Designing a minibinder for a Leptolyngbyaceae response regulator

The binder covered one face of a helix near the target's N terminus, the acidic loop leading into it, and a neighboring loop and helix tip from later in the chain. The target was a two-component system response regulator from Leptolyngbyaceae, possibly a single domain of it, and the binder was a 71-residue miniprotein that met it with two helices.

Target sequence: MYTVLIIDDDFSIRIATQASIEIVAGWKTLLAASGAEGLTIAQAESPDVILLDVMMPEMDGVTTLRHLRSHPATRSIPVILFTSAIPESDPRVFSELSILGIISKPFDATELVEQMQALLQEKKYSGGQFA

Starting binder: QDFDEFLEALERFREFMEEFRKEQPEELREAIRARRSGRISDGEFIRKLRRLARAFWWLQRLARRIERRAQ

The two are predicted to dock like this:
Amino acid sequence: MYTVLIIDDDFSIRIATQASIEIVAGWKTLLAASGAEGLTIAQAESPDVILLDVMMPEMDGVTTLRHLRSHPATRSIPVILFTSAIPESDPRVFSELSILGIISKPFDATELVEQMQALLQEKKYSGGQFA
Amino acid sequence: QDFDEFLEALERFREFMEEFRKEQPEELREAIRARRSGRISDGEFIRKLRRLARAFWWLQRLARRIERRAQ
Repeated sequence: MYTVLIIDDDFSIRIATQASIEIVAGWKTLLAASGAEGLTIAQAESPDVILLDVMMPEMDGVTTLRHLRSHPATRSIPVILFTSAIPESDPRVFSELSILGIISKPFDATELVEQMQALLQEKKYSGGQFA
Repeated sequence: QDFDEFLEALERFREFMEEFRKEQPEELREAIRARRSGRISDGEFIRKLRRLARAFWWLQRLARRIERRAQ
């Protein structure tokens, strides 16, 4: 059982994502509408994983990730990037950013949960906190 | 058992749909207001509409997954 913090500025996508995770996986969710709100909730609630939108206004997902990694309360929380496009596949960039992986939008609810489960299982025993 | 799990999923889905129904009209009205005032571009507005349509599509597919559990 995981608690997932969803950070996404679009209400419609945020709710659809929440519904998918809770109904398909039975996990708990927390919602943030911005990077700043996400940082506050991550510090207060210590979620097991963060699903983080890359393309947000004001504070984008990369900036949000850097802030998460700079704060002691949140630096260890696994982060999955949730994006509309598949970023380039340079593993050094993702190792430097300390992400668990990337899930593309759009997708259906089953694919979201399956990809999240696969990434979380690999992290658990694959040789590193963010491997 | 399986039917109880189906009913629980259906009730959670109903709760999400109710929240979506309550709040989405306000989100759309604010987007329209922002476009009329020039706070967002035509392109930004169209992208918002596409995200709304995609969220409905996701929720519809989730409903079909729940329905299949009843079989």

All structures and binding effects described here came from computation, not measurement. Each trial changed binder residues in the best design so far.

Trial 1 combined E27T and R51E. E27, in helix 1, had rested against target F11, and R51, in helix 2, against target D10 and I13. With these changes in place, the binder was predicted to underperform the starting design, and both were dropped. No reliable bound structure emerged. A glutamate beside the target's acidic loop may have been repelled, although E27T could also have contributed.

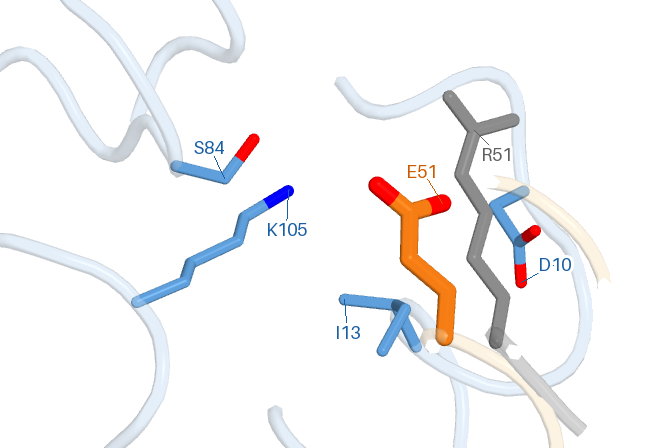
R51E near target D10, I13, S84 and K105, with the old side chain gray, the new one orange and target residues blue. Here and below, any dashes link polar atoms that lie close in one sampled model; the text goes by what most predictions agree on, which may be fewer bonds.

Trial 2 paired E23T in helix 1 with L62M in helix 2. E23 had touched target F11, and L62 had lain against target A19 and I23. This variant was modelled as a far weaker binder and was discarded. It could not be placed on the target with confidence. Threonine's poor fit in helices and methionine's longer, more flexible chain were both possible causes.

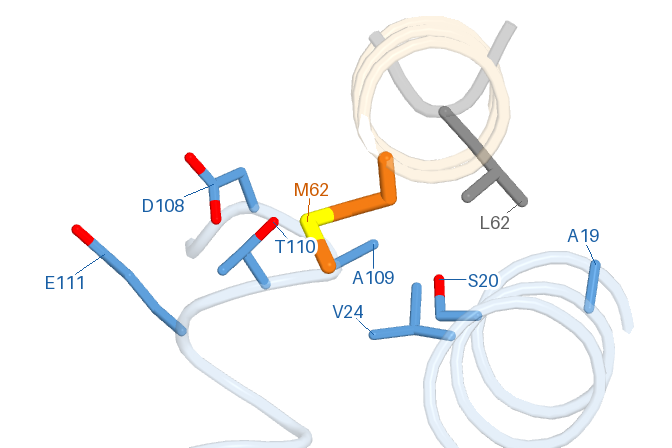
L62M, overlaid on the earlier design's pose, near target A19, S20, V24 and A109.

Trial 3 made Q24L and E27K in helix 1. Q24 had hydrogen-bonded to target S12, while E27 had contacted target F11. The pair was predicted to improve binding and was carried forward. L24 and K27 both lay against target F11, binder E19 reached target I15, and binder K48 lost its salt bridge to target D10. Covering the aromatic ring more fully may have outweighed the lost polar contacts, though neither change was tested alone.

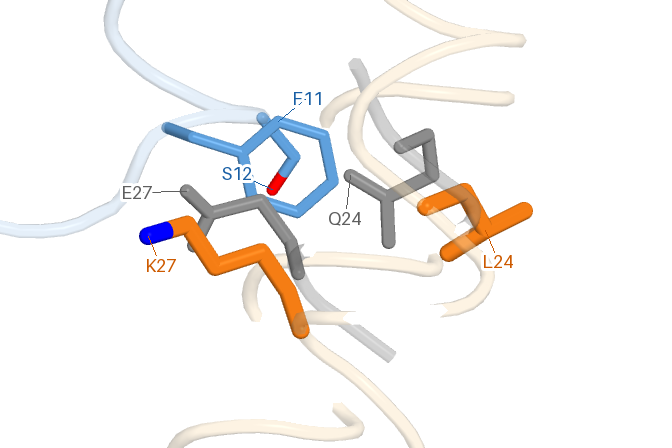
Q24L and E27K with target F11 and S12.

Trial 4 made the single change R65Y in helix 2, where arginine had touched target V24 and hydrogen-bonded to target T110. With R65Y, the binder was expected to bind more tightly, and the change was kept. Tyrosine gave up the hydrogen bond but packed against both residues. Its rigid ring probably suited this partly nonpolar patch better than a flexible, charged chain.

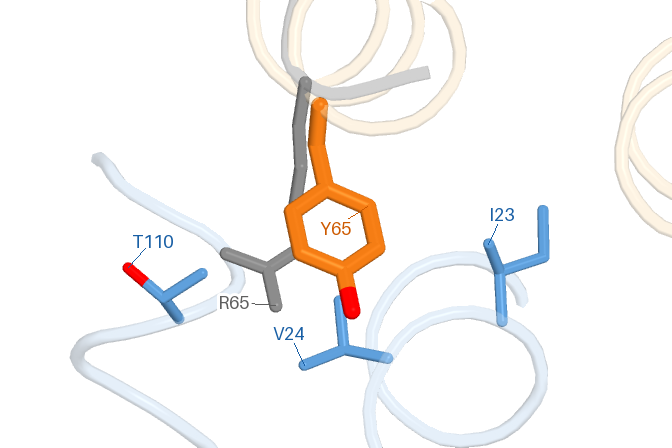
R65Y with target I23, V24 and T110.

Trial 5 combined A9Q in helix 1 with W58V and L62F in helix 2. A9 had grazed target I23. W58 had covered target A16, F82, P106 and F107 and hydrogen-bonded to the P106 backbone, and L62 had met target A19, S20 and I23. The prediction was a large regression from the best design so far, and none was kept. With no dependable complex to inspect, a gap left by valine or crowding by phenylalanine remained conjecture.

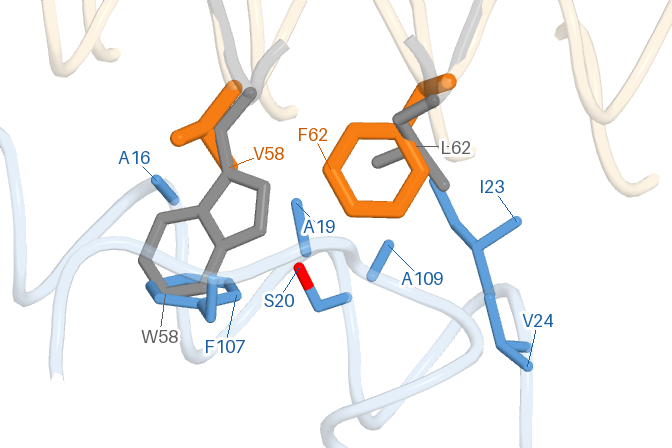
W58V and L62F near target A16, A19, S20, I23 and F107.

Trial 6 made R12K and E23W in helix 1. R12 had formed a salt bridge with target E22 and touched target I23, while E23 had leaned on target F11. With both in place, the binder was predicted to fall far short of the best design so far, so the pair was dropped. Its position on the target was uncertain. Tryptophan, much the more drastic substitution, may have been too bulky beside target F11.

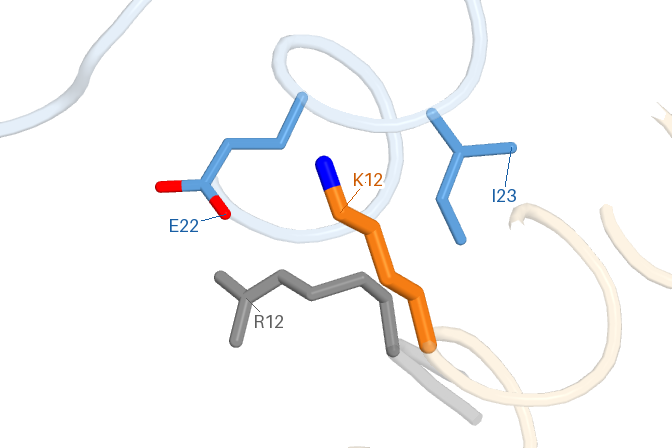
R12K with target E22 and I23.

Trial 7 tested R12K alone, again replacing the arginine that met target E22 and I23. The variant was computed to be about as effective a binder, and R12 stayed. Lysine preserved both the salt bridge and the packing, as might be expected of another long, positive side chain. This pointed to E23W as the likely source of the loss in trial 6.

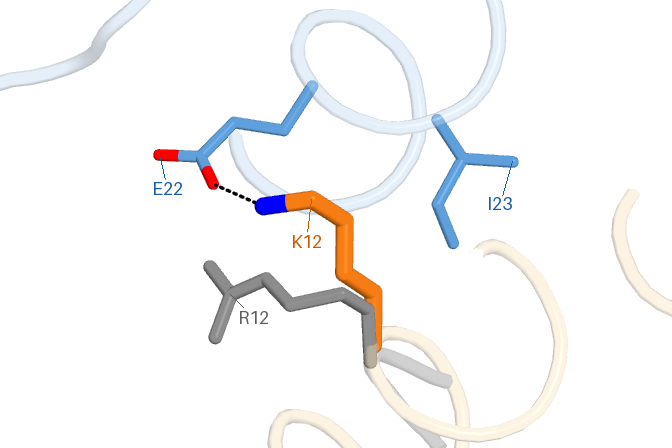
R12K beside target E22 and I23.

Trial 8 made L52T, R54Q and A55G in helix 2. L52 had brushed target F11 and S12, R54 had rested on target F107, and A55 had sat against target S12. The set was predicted to improve binding, and all three were kept. The new residues made only glancing contacts: T52 with target F11 and S12, Q54 with target I13, and G55 with target S12, I13 and A16. Binder R51 gained a backbone hydrogen bond to target S12. Smaller side chains may together have let the helix settle closer.

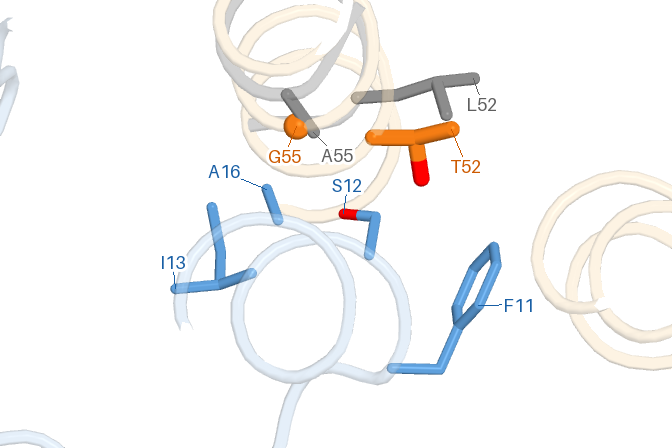
A55G and L52T with target F11, S12, I13 and A16.

Trial 9 combined A9L and F20P in helix 1 with R47Y in helix 2. A9 had only just reached target I23, F20 had covered target F11, S12 and I15, and R47 had lacked a consistent partner. With these changes, the binder was expected to bind far less tightly, and they were discarded. No trustworthy binding arrangement was found. Proline was the leading suspect, since it removed an interface ring and tends to break helices, but its effect was not isolated.

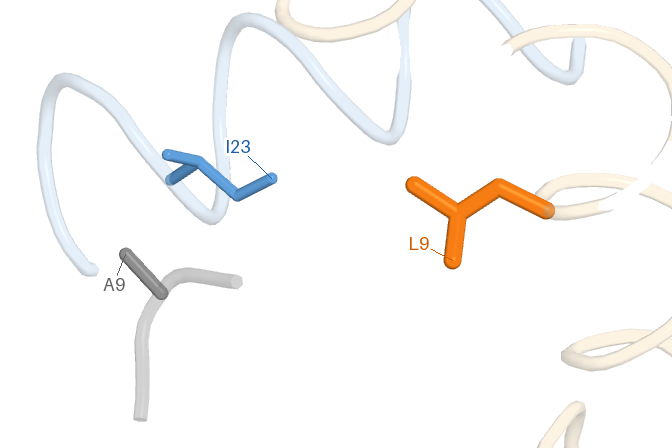
A9L, overlaid on the earlier design's pose, beside target I23.

Trial 10 paired F16I with R61K. F16, in helix 1, had spanned target I15, Q18, A19, E22 and I23, and R61, in helix 2, had formed a salt bridge with target D108. The computed result was a step back from the best design so far, and neither was kept. I16 reached only target A19, while K61 turned to target F107 and hydrogen-bonded to its backbone. Binder R12 lost its packing against target I23, and binder R51 its bond to target S12. Losing the ring's broad coverage seemed the likeliest cost.

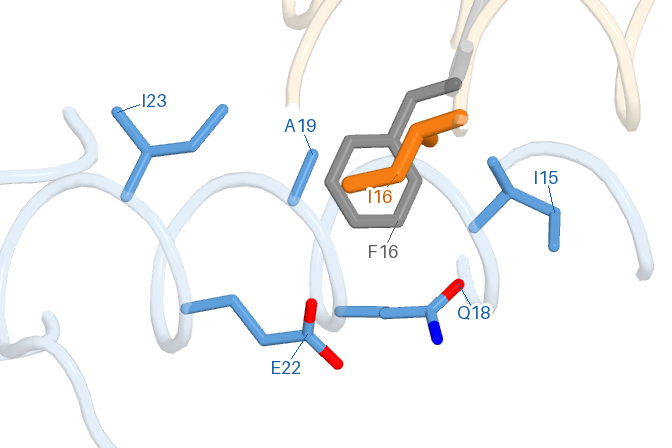
F16I with target I15, Q18, A19, E22 and I23.

Trial 11 made R51T. The arginine had formed salt bridges with target D8, D9 and D53, touched target D10 and I13, and made a backbone hydrogen bond to target S12, while lying near the like charge of target K105. With R51T in place, the binder was predicted to roughly match the best design so far, and R51 stayed. Threonine kept the backbone bond and hydrogen-bonded to target D10. That bond, with relief from charge repulsion, may have offset the lost salt bridges.

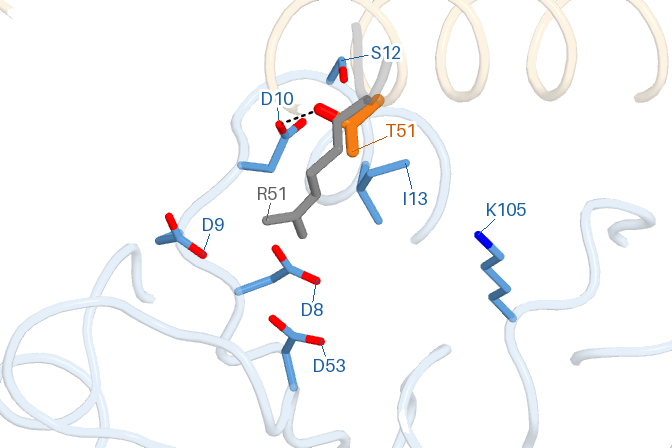
R51T among target D8, D9, D10, S12, D53 and K105.

Trial 12 made R12F and E23F, replacing the arginine beside target E22 and I23 and the glutamate against target F11. The variant was modelled as a much weaker binder and was dropped. It gave no convincing complex. The result echoed trial 6 in suggesting that binder position 23 accommodated rings poorly, although R12F may have shared the blame.

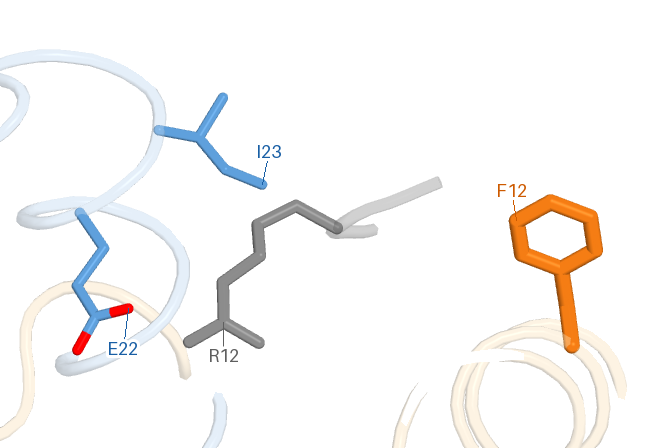
R12F, overlaid on the earlier design's pose, with target E22 and I23.

Trial 13 paired E18R with W58M. E18, in helix 1, had made no lasting contact, whereas W58 had lain across target I13, A16, K105, P106 and F107. The pair was predicted to improve binding and was carried forward. R18 also stayed clear of the target, and M58 touched target A16 and F107. Binder W57 now reached target F107, while binder R51 lost its backbone bond to target S12. The slimmer methionine may have let its neighbor engage, and R18 may have added distant attraction to the acidic target.

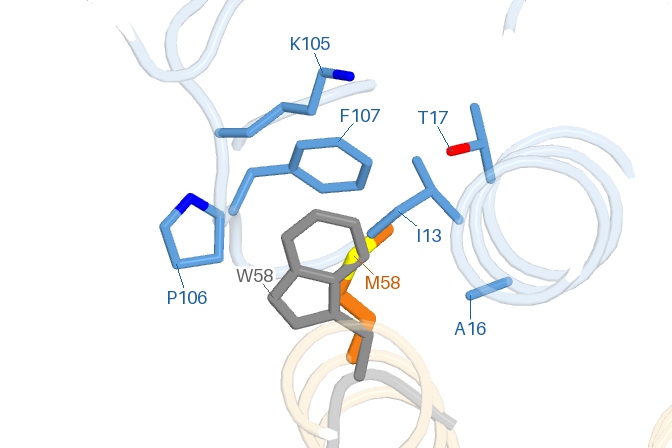
W58M with target I13, A16, K105, P106 and F107.

Trial 14 combined F16W and K27F in helix 1 with L59I in helix 2. F16 had covered target Q18, A19, E22 and I23, K27 had touched target F11, and L59 had met target A16. With these changes, the binder was expected to bind less tightly, and none was kept. All three positions retained their partners, and W16 added target I15 and a hydrogen bond to target Q18. Binder T52 gained contacts with target D10, F11 and S12, while binder R12 left target I23. These mostly richer contacts did not explain the decline.

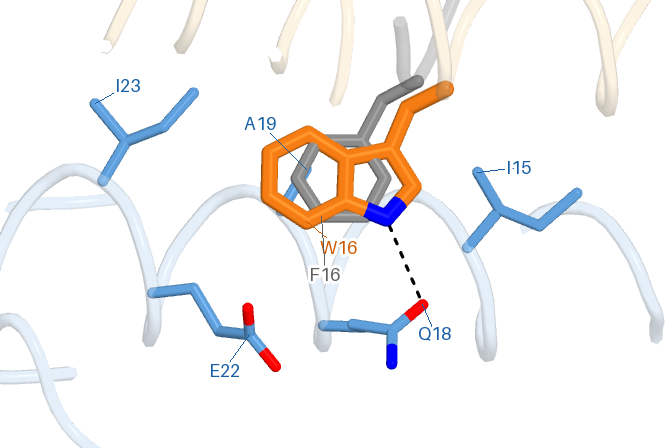
F16W with target I15, Q18, A19, E22 and I23.

Trial 15 made A9K and R47A. A9 had skimmed target I23, and R47 had held no stable contact. The prediction showed essentially no difference from the best design so far, which stood. K9 packed against target I23, A47 remained unengaged, and binder R51 moved its salt bridge from target D9 to D10. Both changed positions probably lay too near the rim for these substitutions to matter much.

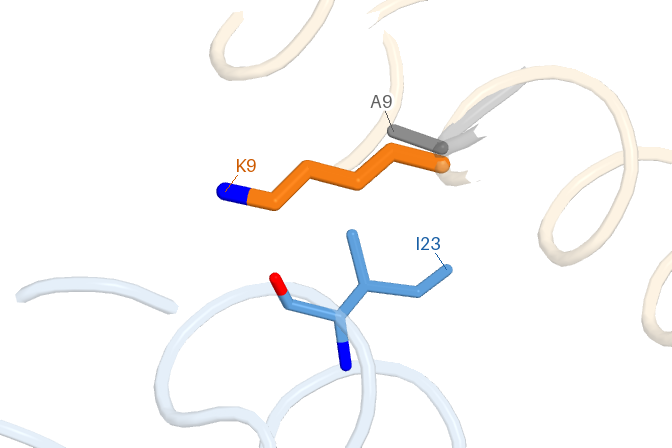
A9K beside target I23.

Trial 16 paired R12A with E23L. R12 had bridged to target E22 and touched target I23, and E23 had rested on target F11. With both in place, the binder was predicted to perform about as well as the best design so far, and neither was adopted. A12 still touched target I23, and L23 met target F11. Binder F16, R51 and Y65 gained contacts with target I15, S12 and T110 respectively, while binder F13 lost target I23. The salt bridge appeared dispensable here, and leucine seemed to fit where rings had not.

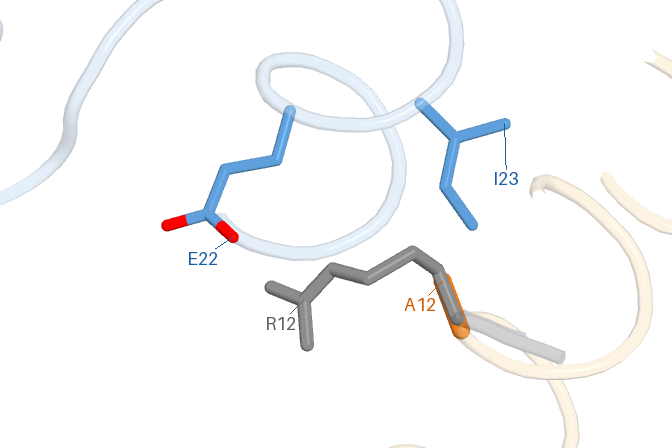
R12A with target E22 and I23.

Trial 17 combined F20Y, T52S and R61E. F20 had covered target F11, S12 and I15, T52 had grazed target S12, and R61 had paired with target D108. The variant was computed to be a roughly equal binder and was not taken up. Y20 kept the same partners, S52 hydrogen-bonded to target S12, and E61 lay against target D108 despite their like charges. Either that salt bridge was worth little or the other changes made up for it.

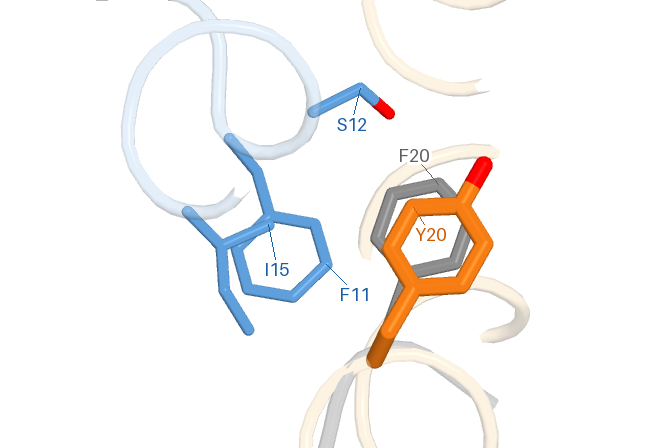
F20Y with target F11, S12 and I15.

The best design overall came from trial 13 and carried E18R, Q24L, E27K, L52T, R54Q, A55G, W58M and R65Y. It was predicted to bind far better than the start, with a confidently modelled interface.

Final binder: QDFDEFLEALERFREFMREFRKELPEKLREAIRARRSGRISDGEFIRKLRRTAQGFWMLQRLARYIERRAQ

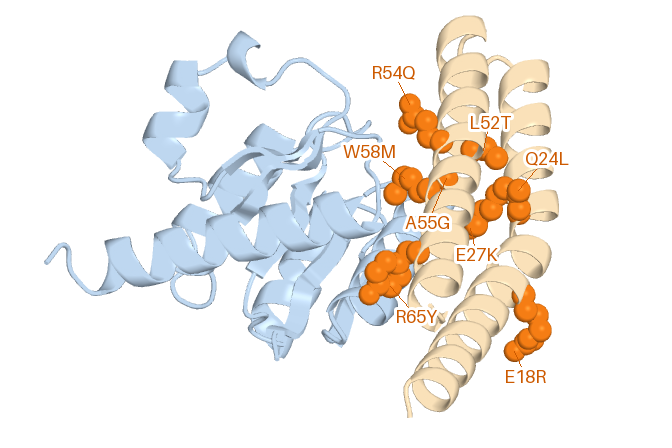
The whole final complex, with the target pale blue, the binder pale orange and side chains that differ from the start as orange spheres.

The predictions favored a largely nonpolar surface along the target helix. Binder F16 and F20 covered the stretch from target F11 to I23, supported by binder F13, L59, L62 and I66. Phenylalanine was the best-supported choice at binder position 16 and leucine at 62, while position 20 also appeared to accept tyrosine. At one end, the favored design placed L24 and K27 against target F11. At the other it placed Y65 against target V24, the only predicted gain traced to a single change. Smaller residues at binder positions 52, 54 and 55 were favored as a group, and the flexible M58 shared target F107 with binder W57.

Individual salt bridges seemed less important, since those of binder R12, R51 and R61 were each lost in a variant of similar predicted strength. The predictions argued against a bulky ring at binder position 23. More tentatively, because the changes came in combinations, they also disfavored proline at 20, threonine at 23, glutamate at 51, valine at 58, and the replacements tried for F16 and L62.